# Designing a minibinder against a Planctomycetota DUF6908 protein

The target was a DUF6908 domain-containing protein from Planctomycetota.

Target sequence: MNNVKQIIELLGGFERLMHEPIRLTVEGFMPLNIEYIGTGPRGGLLLSIMHHYTQHGDLMRDPDLVVEVIQAEDRWLPVSYQQDSLGIYQEAVSVEGEKLVERSRLVADLLRFMGQWDRNLGEQSFVEAARSLGKSESPD

Starting binder sequence: DYLEVRSEVRRQLQELGVSNGDLAKILKSASEAELRRFLAAIRGNRDELAAMSPAERRAALRAMLEAAGYKNEDYFTQ

Folding the sequences together gives this model.
């Protein structure tokens, strides 16, 4: 997810992300939230990448995509997908005992979704929103 | 909202020295209700938790997770 990676880099990199979430707004689109939530099953950085909206006071995840980032290899791997409006929760990767379990078809489907979503974020000017936000936050 | 509560739980656990692997287990599977109950327990015992050894703190946090409604799973590697 090269556009998401660029958003992170523009806003202080993974080091800052480990302590403070990234929240971006672009008019006409759902807010984007990127948050570090710990170490993933392969020892990478576990990130929640979420579009959300509010419905009658409730936060609706559409989606919450959890990915694991292996920085040394620049590998972005799906872990789970949640969409509240459809009641969907999919766990592509889990740990059962000492064994890492991958659902290969779901991993492949989510990899395709990740690529399409990343392109959409670029086209919807979320990278430019991050660039603008980074300029306003620099004096701090 | 869910994002604010999850972020605050993350900050509190990081300040208490919880490992990033254990952090992921606690945050990834939690409902907003579980997070709110757990955060309340942490805040109500903050001074006591800060004074504990790492092992004592993990034991206290396990009990707080159970009381918050988390599944009976191992959330700490130690």
């Amino acid at each position: 997810m090269n556009n998401v990676k660029q958003i992170i880099e523009l806003l202080g990199g993974f080091e800052r992300l480990m302590h403070e979430p990234i929240r971006l707004t672009v008019e006409g689109f759902m807010p984007l939230n990127i948050e570090y939530i710990g170490t993933g099953p392969r020892g990478g950085l576990l990130l929640s990448i979420m579009h959300h909206y509010t419905q009658h006071g409730d936060l609706m995840r559409d989606p919450d995509l959890v990915v694991e980032v292996i920085q040394a290899e620049d590998r972005w791997l799906p872990v789970s997908y949640q969409q509240d409006s459809l009641g969907i929760y999919q766990e592509a990767v889990s740990v059962e005992g000492e064994k890492l379990v991958e659902r290969s078809r779901l991993v492949a489907d989510l990899l395709r979704f990740m690529g399409q979503w990343d392109r959409n974020l670029g086209e919807q000017s979320f990278v430019e929103a991050a660039r603008s936000l980074g300029k306003s936050e620099s004096p701090d | 909202d869910y994002l604010e509560v999850r972020s605050e739980v993350r900050r509190q656990l990081q300040e208490l020295g919880v490992s990033n692997g254990d952090l992921a287990k606690i945050l990834k599977s939690a409902s907003e209700a579980e997070l709110r109950r757990f955060l309340a327990a942490i805040r109500g015992n903050r001074d006591e938790l800060a004074a504990m050894s790492p092992a004592e703190r993990r034991a206290a946090l396990r009990a707080m997770l159970e009381a918050a409604g988390y599944k009976n799973e191992d959330y700490f590697t130690q």

None of these binders was made or assayed, and all structures and effects on binding are computed predictions.

## The two helices facing the target's sheet

The first step combined D1->E, L3->F, N20->F and A24->R in the binder, and predicted binding was much weaker than for the starting design, which remained the reference. L3, in the first helix, had rested against target N33, M50, H52 and L59, while N20 and A24, in the second, had hydrogen-bonded to the backbone of target T39 and I37. The variant could not be placed reliably, perhaps because larger side chains crowded these close approaches.

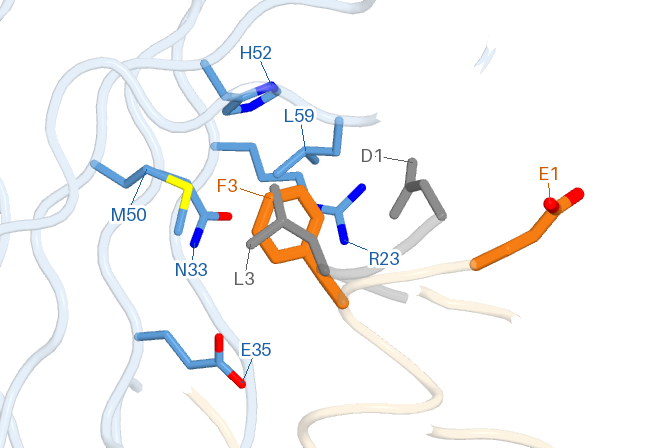
L3->F and D1->E near target N33, M50, H52 and L59, with old side chains in gray, new ones in orange and target residues in blue. These views use one predicted model apiece and draw its polar contacts as dashes; the discussion ignores those that don't recur across predictions.

Step 2, with S7->E, R10->A and L27->F, was predicted to weaken binding sharply. Binder S7 had hydrogen-bonded to target E35, and R10 had formed a salt bridge with it. No dependable complex emerged, but removing a positive charge and adding a negative one beside that carboxylate was a plausible cause.

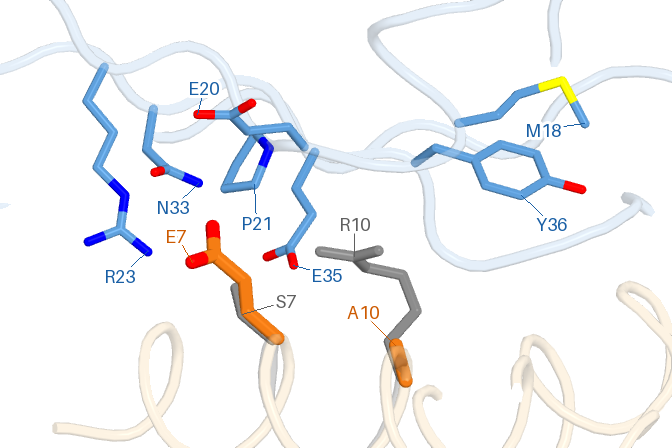
R10->A and S7->E, overlaid on the earlier pose near target R23, E35 and Y36.

With D1->E, L3->K, A24->G and L27->H, step 3 underperformed badly in silico. Binder L3 and L27, the latter lying against target I37, had supplied nonpolar surface. Polar groups are costly to bury, which may explain why no convincing binding mode was found.

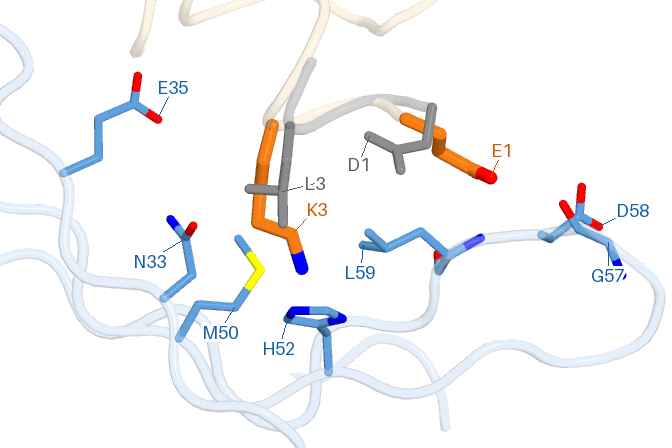
L3->K and D1->E, overlaid on the earlier pose near target M50, H52 and L59.

Step 4 introduced R10->K, A24->G, A30->P and T77->R, and predicted binding was stronger. K10 kept the salt bridge to target E35 and hydrogen-bonded to the backbone of Y36, where the arginine had reached that of H19. G24 retained the backbone bond to target I37 but no longer touched G38. In the loop after the second helix, P30 gained a backbone hydrogen bond to target R61, whereas R77 made no lasting contact.

Binder Y2 also picked up target R61, and binder Q14 let go of target M18. These shifts suggested a slight reseating on the sheet, though no single substitution could be credited. All four were carried into the new reference.

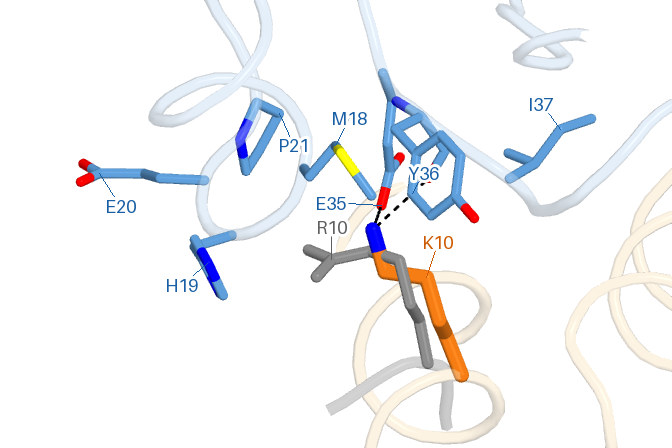
R10->K among target H19, E35, Y36 and I37.

D1->S, N20->T and I26->V, in step 5, were expected to reduce affinity greatly. Of the three, only N20 had made a steady contact, its backbone bond to target T39. The new pose was uncertain, but threonine and valine branch at the beta carbon and favor helices poorly, so the second helix may have suffered.

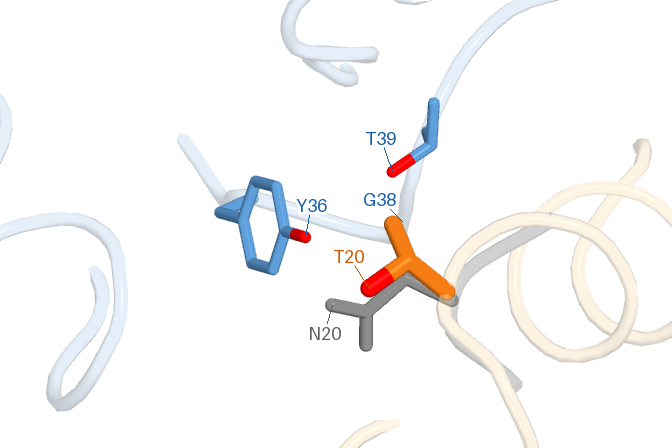
N20->T, overlaid on the earlier pose beside target Y36, G38 and T39.

## Around target M50, E35 and R61

Step 6 made Y2->F, L3->V and K10->R, which together were predicted to impair binding severely. Lacking a hydroxyl, F2 still lay against target L59 and R61 but lost the hydrogen bond to R61. The shorter V3 touched target R23 and N33, giving up M50, H52 and L59. R10 turned to the backbone of target M18 and H19, and neither it nor binder S7 kept its bond to E35. New contacts, including a salt bridge from binder D1 to target R23, apparently did not compensate.

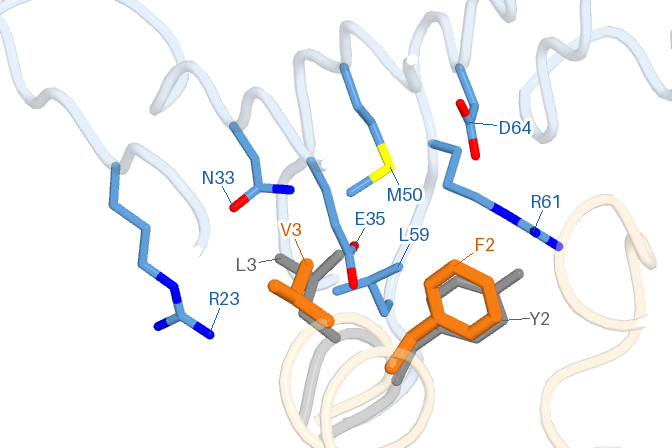
L3->V and Y2->F near target R23, N33, M50, L59 and R61.

Predicted binding was also far weaker in step 7, after Y2->L, K28->E and R77->Y. Binder K28 had lain against target V66 and S80 and formed a salt bridge with E91, which a glutamate would tend to repel. The aromatic ring beside target R61 was removed too, and without a trustworthy pose the two effects could not be separated.

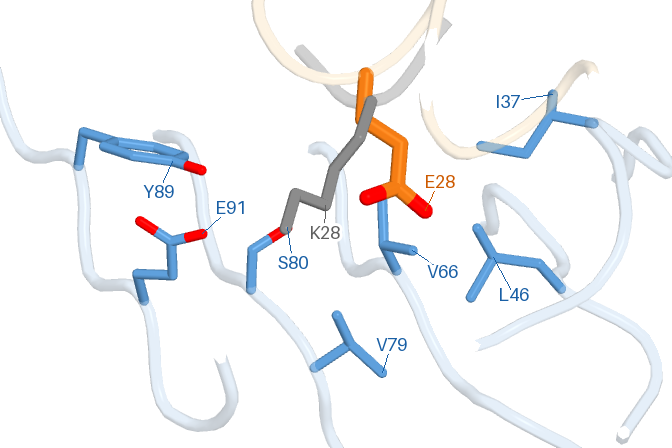
K28->E, overlaid on the earlier pose near target V66, S80, Y89 and E91.

In step 8, Y2->R, R6->Y, S29->G and R77->K were predicted to weaken binding greatly. Binder R6 had bridged target E35 and D64 and hydrogen-bonded to S48, a role a neutral tyrosine could hardly fill. An arginine at position 2 would also have faced the like charge of target R61. The model did not settle on a complex.

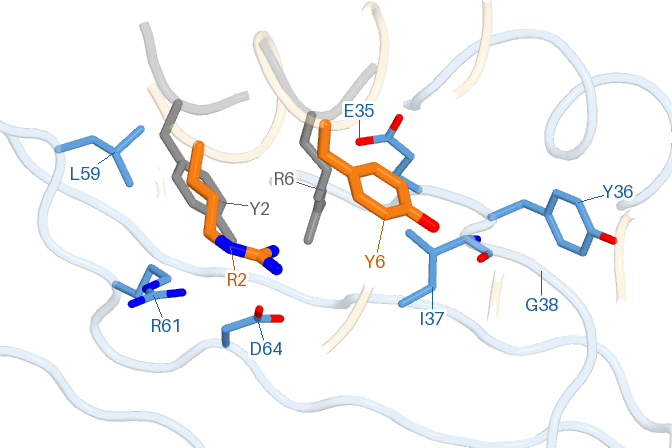
R6->Y and Y2->R, overlaid on the earlier pose near target E35, R61 and D64.

The variant in step 9 carried L3->V, S7->G, N20->K and R77->L and underperformed by a wide margin in silico. Its placement was unreliable, although valine had already fallen short of target M50 in step 6. Glycine also removed the hydroxyl that bonded to target E35 and may have loosened the first helix.

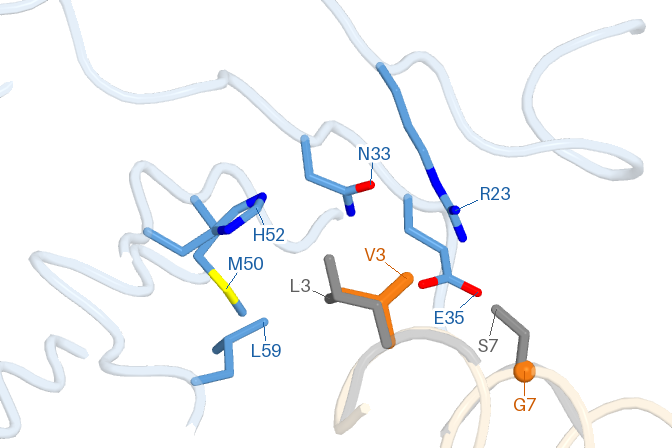
L3->V and S7->G, overlaid on the earlier pose near target N33, E35 and M50.

## The rim of the site, from target Y89 to G40

Step 10 tried G24->A, S29->N and R77->T, and predicted binding was weaker. A24 kept the backbone bond to target I37 and regained contact with G38. N29 stayed against target Y89, as the serine had, and added a hydrogen bond to Q82, while position 77 remained out of contact. Only the touch of binder K28 on target S80 was lost, so the contacts did not readily explain the decline.

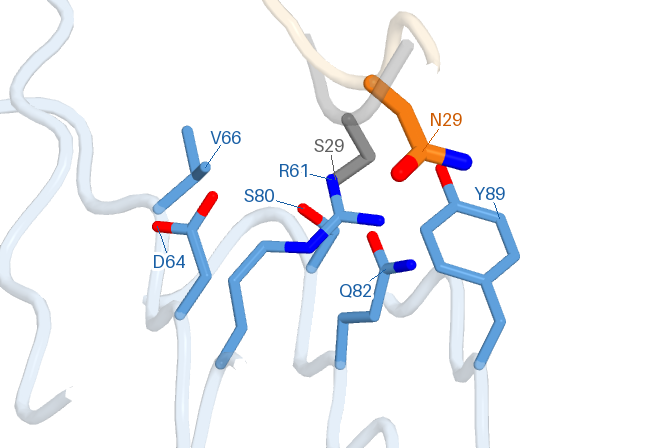
S29->N near target S80, Q82 and Y89.

D1->S, G21->L and Y70->F, in step 11, were expected to enhance affinity. S1 settled against target L59, where the aspartate had held no steady contact. L21 only grazed target T39 and G40, much as glycine had grazed T39, and position 70 stayed clear of the target. Binder R6 gained contact with target I37, and P30 with Y89, while binder Y2 lost target L59 and its hydrogen bond to R61, and K28 lost V66.

These exchanges gave no clear reason for the gain. Leucine favors a helix far more than glycine does, so it may have steadied the second helix, but it was never tested alone. This variant became the reference, with all three substitutions kept.

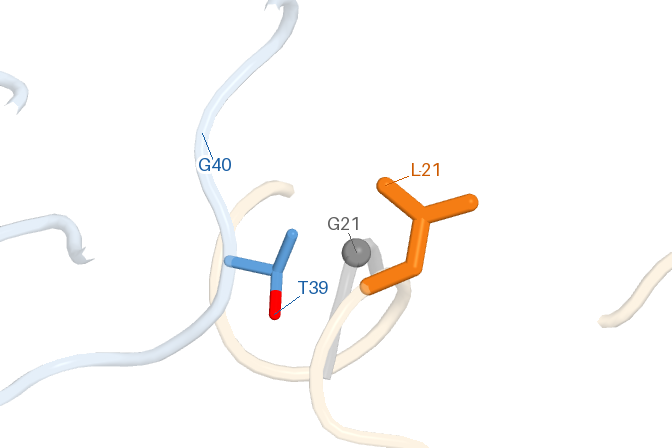
G21->L beside target T39 and G40.

## The central strand around target E35 and I37

Step 12 brought S1->W, K10->I and P30->F, and predicted binding was much weaker. Isoleucine could replace neither the lysine's salt bridge to target E35 nor its hydrogen bond to the Y36 backbone. The large rings may also have fitted poorly beside target L59 and Y89, though no firm pose was available to check.

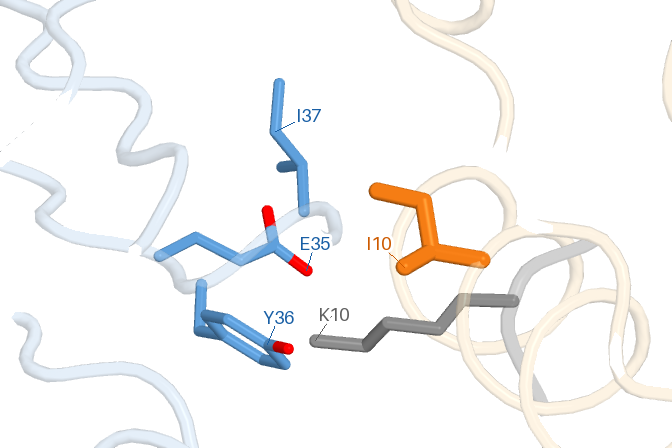
K10->I near target E35, Y36 and I37.

K10->R, Q14->F and G24->A were predicted to impair binding heavily in step 13. Binder K10 and G24 had both bonded to the backbone of the target's central strand, while Q14 had made no steady contact. The variant found no secure placement. Arginine and alanine had been accommodated in the starting design, so a simple clash at those positions seemed an incomplete explanation.

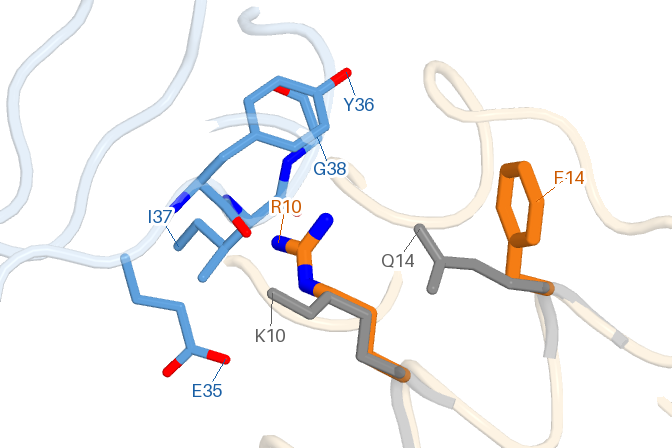
K10->R and Q14->F, overlaid on the earlier pose near target E35, Y36, I37 and G38.

For step 14, with S1->L, S7->Y, K10->D and L21->T, predicted binding was again far weaker. Binder S7 and K10 had both held target E35, which would now have faced a bulky ring and a like charge. That probably contributed to the failure to find a clear binding mode.

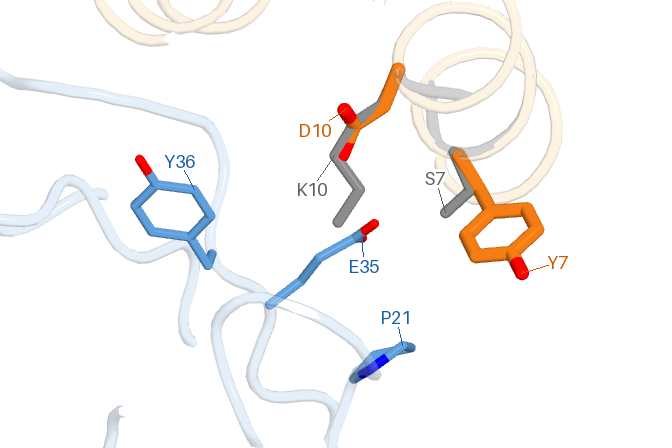
S7->Y and K10->D, overlaid on the earlier pose near target P21, E35 and Y36.

## The binder's N-terminus and the ends of its second helix

Step 15 combined S1->K, Y2->F and L3->I and was expected to reduce affinity substantially. F2 still lay against target M50 and R61, and I3 met the same target residues as the leucine. K1 only brushed target L59, where serine had made firmer contact, and the backbone of binder P30 gained a hydrogen bond to target Q82. Such modest differences left the size of the loss unexplained.

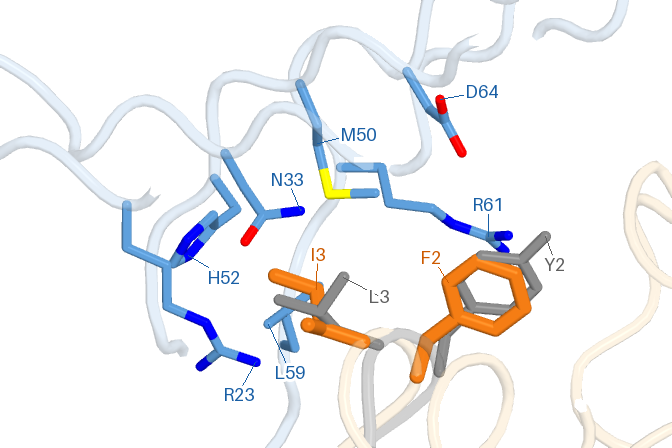
L3->I and Y2->F near target N33, M50, H52, L59 and R61.

In step 16, L3->F, S7->Q and P30->K greatly underperformed the reference in silico, and the complex was poorly defined. Phenylalanine may have been too large for the leucine's place beside target M50 and H52, and glutamine too long to copy the serine's bond to E35. The proline against target Y89 was gone as well.

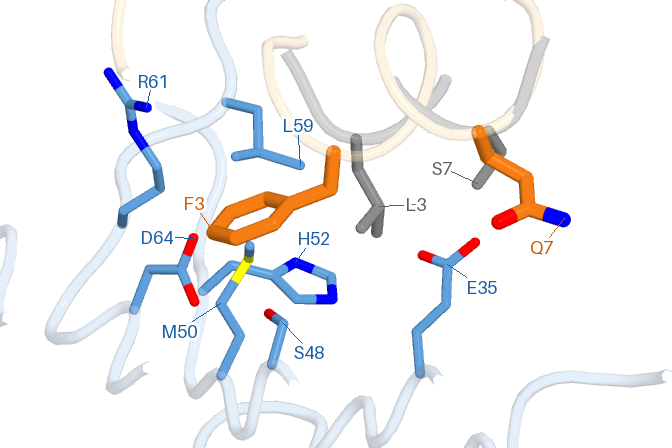
L3->F and S7->Q, overlaid on the earlier pose near target E35, M50 and H52.

K10->R, G24->A, P30->A and E34->K, in step 17, were predicted to weaken binding markedly. The first three reversed substitutions from step 4, at positions that bonded to target E35, I37 and R61, while binder E34 in the third helix had made no steady contact. No reliable pose resulted. This was consistent with the earlier trio being useful, although the charge reversal at position 34 confounded the comparison.

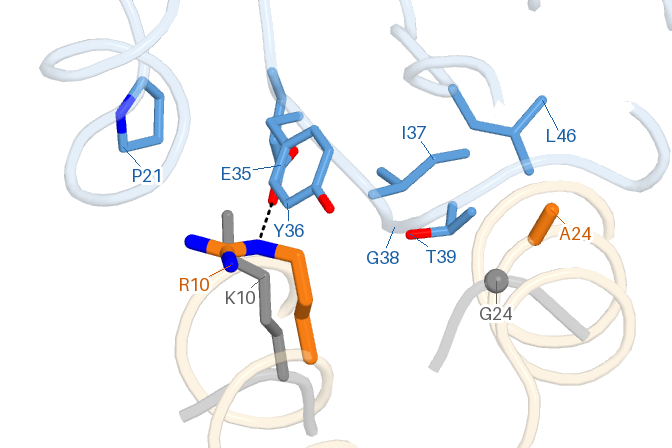
K10->R and G24->A near target E35, Y36, I37 and G38.

Predicted binding was far weaker for step 18, which made L3->M, R6->E, K28->D and P30->A. Binder K28 had only skimmed the target in this reference, but R6 had paired with target E35 and D64. Putting a carboxylate between those acids was the likeliest reason that no credible complex formed in the model.

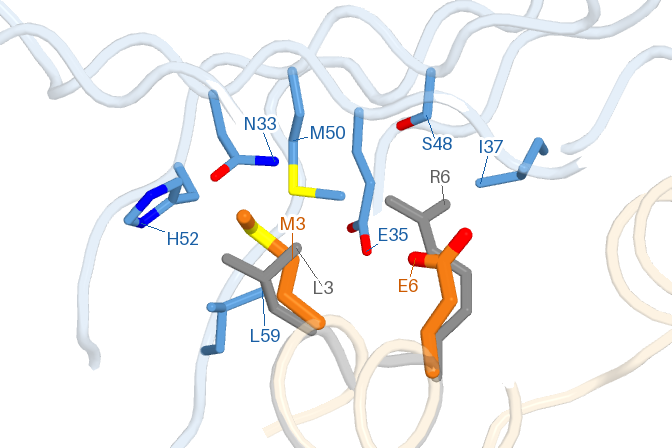
R6->E and L3->M, overlaid on the earlier pose near target E35, S48 and M50.

Step 19, with S1->D, N20->Q, G24->Q and L27->I, was predicted to impair binding severely. Binder N20 had hydrogen-bonded to target Y36 and the T39 backbone, and G24 and L27 had sat against target I37. The variant's position was uncertain, but longer side chains may have held the second helix off the strand.

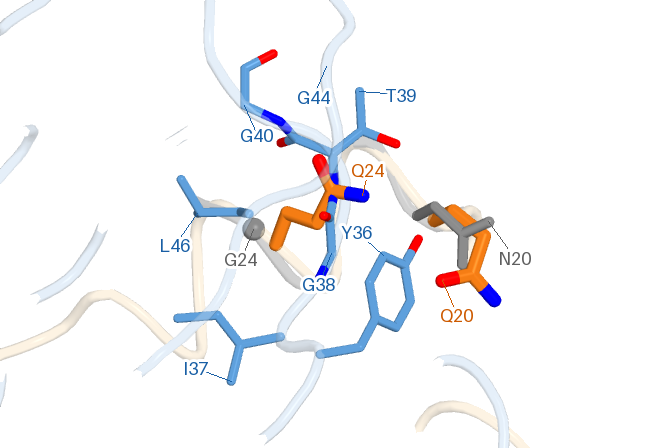
N20->Q and G24->Q, overlaid on the earlier pose near target Y36, I37, G38 and T39.

## The whole interface

The best design was the reference from step 11, carrying D1->S, R10->K, G21->L, A24->G, A30->P, Y70->F and T77->R. Its predicted binding was much stronger than that of the starting design, and its interface was modelled with confidence.

Final binder sequence: SYLEVRSEVKRQLQELGVSNLDLGKILKSPSEAELRRFLAAIRGNRDELAAMSPAERRAALRAMLEAAGFKNEDYFRQ

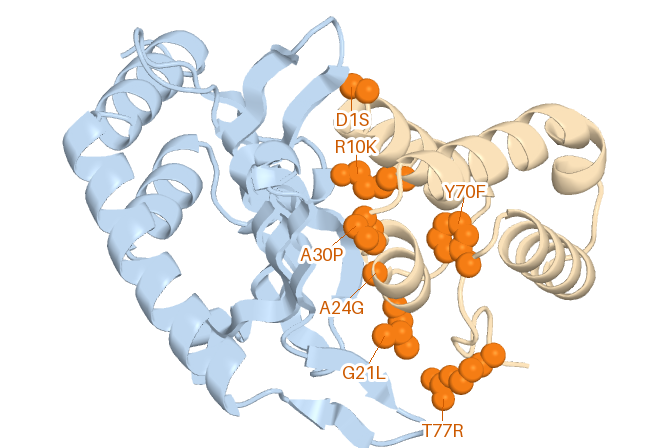
The final complex, with the target in pale blue, the binder in pale orange and the side chains that differ from the start as orange spheres.

Because every step changed several residues, the preferences at individual positions remained inferences. On the first helix, the predictions favored a positive, hydrogen-bonding face toward the target's acids: R6 for E35, D64 and S48, a small S7 for E35, and K10 for E35 and the Y36 backbone. Nearer the N-terminus they favored L3 against target N33, M50, H52 and L59, Y2 against M50 and R61, and a small neutral S1 beside L59.

On the second helix, they favored a close approach to target Y36 through T39, with N20 and G24 making backbone hydrogen bonds and L27 covering target I37. Just beyond it, they favored P30 beside target R61 and Y89.

The predictions argued against acidic or uncharged replacements at binder positions 6 and 10, bulky side chains at 7, 20 and 24, and swapping L3 or L27 even for similar hydrophobic residues.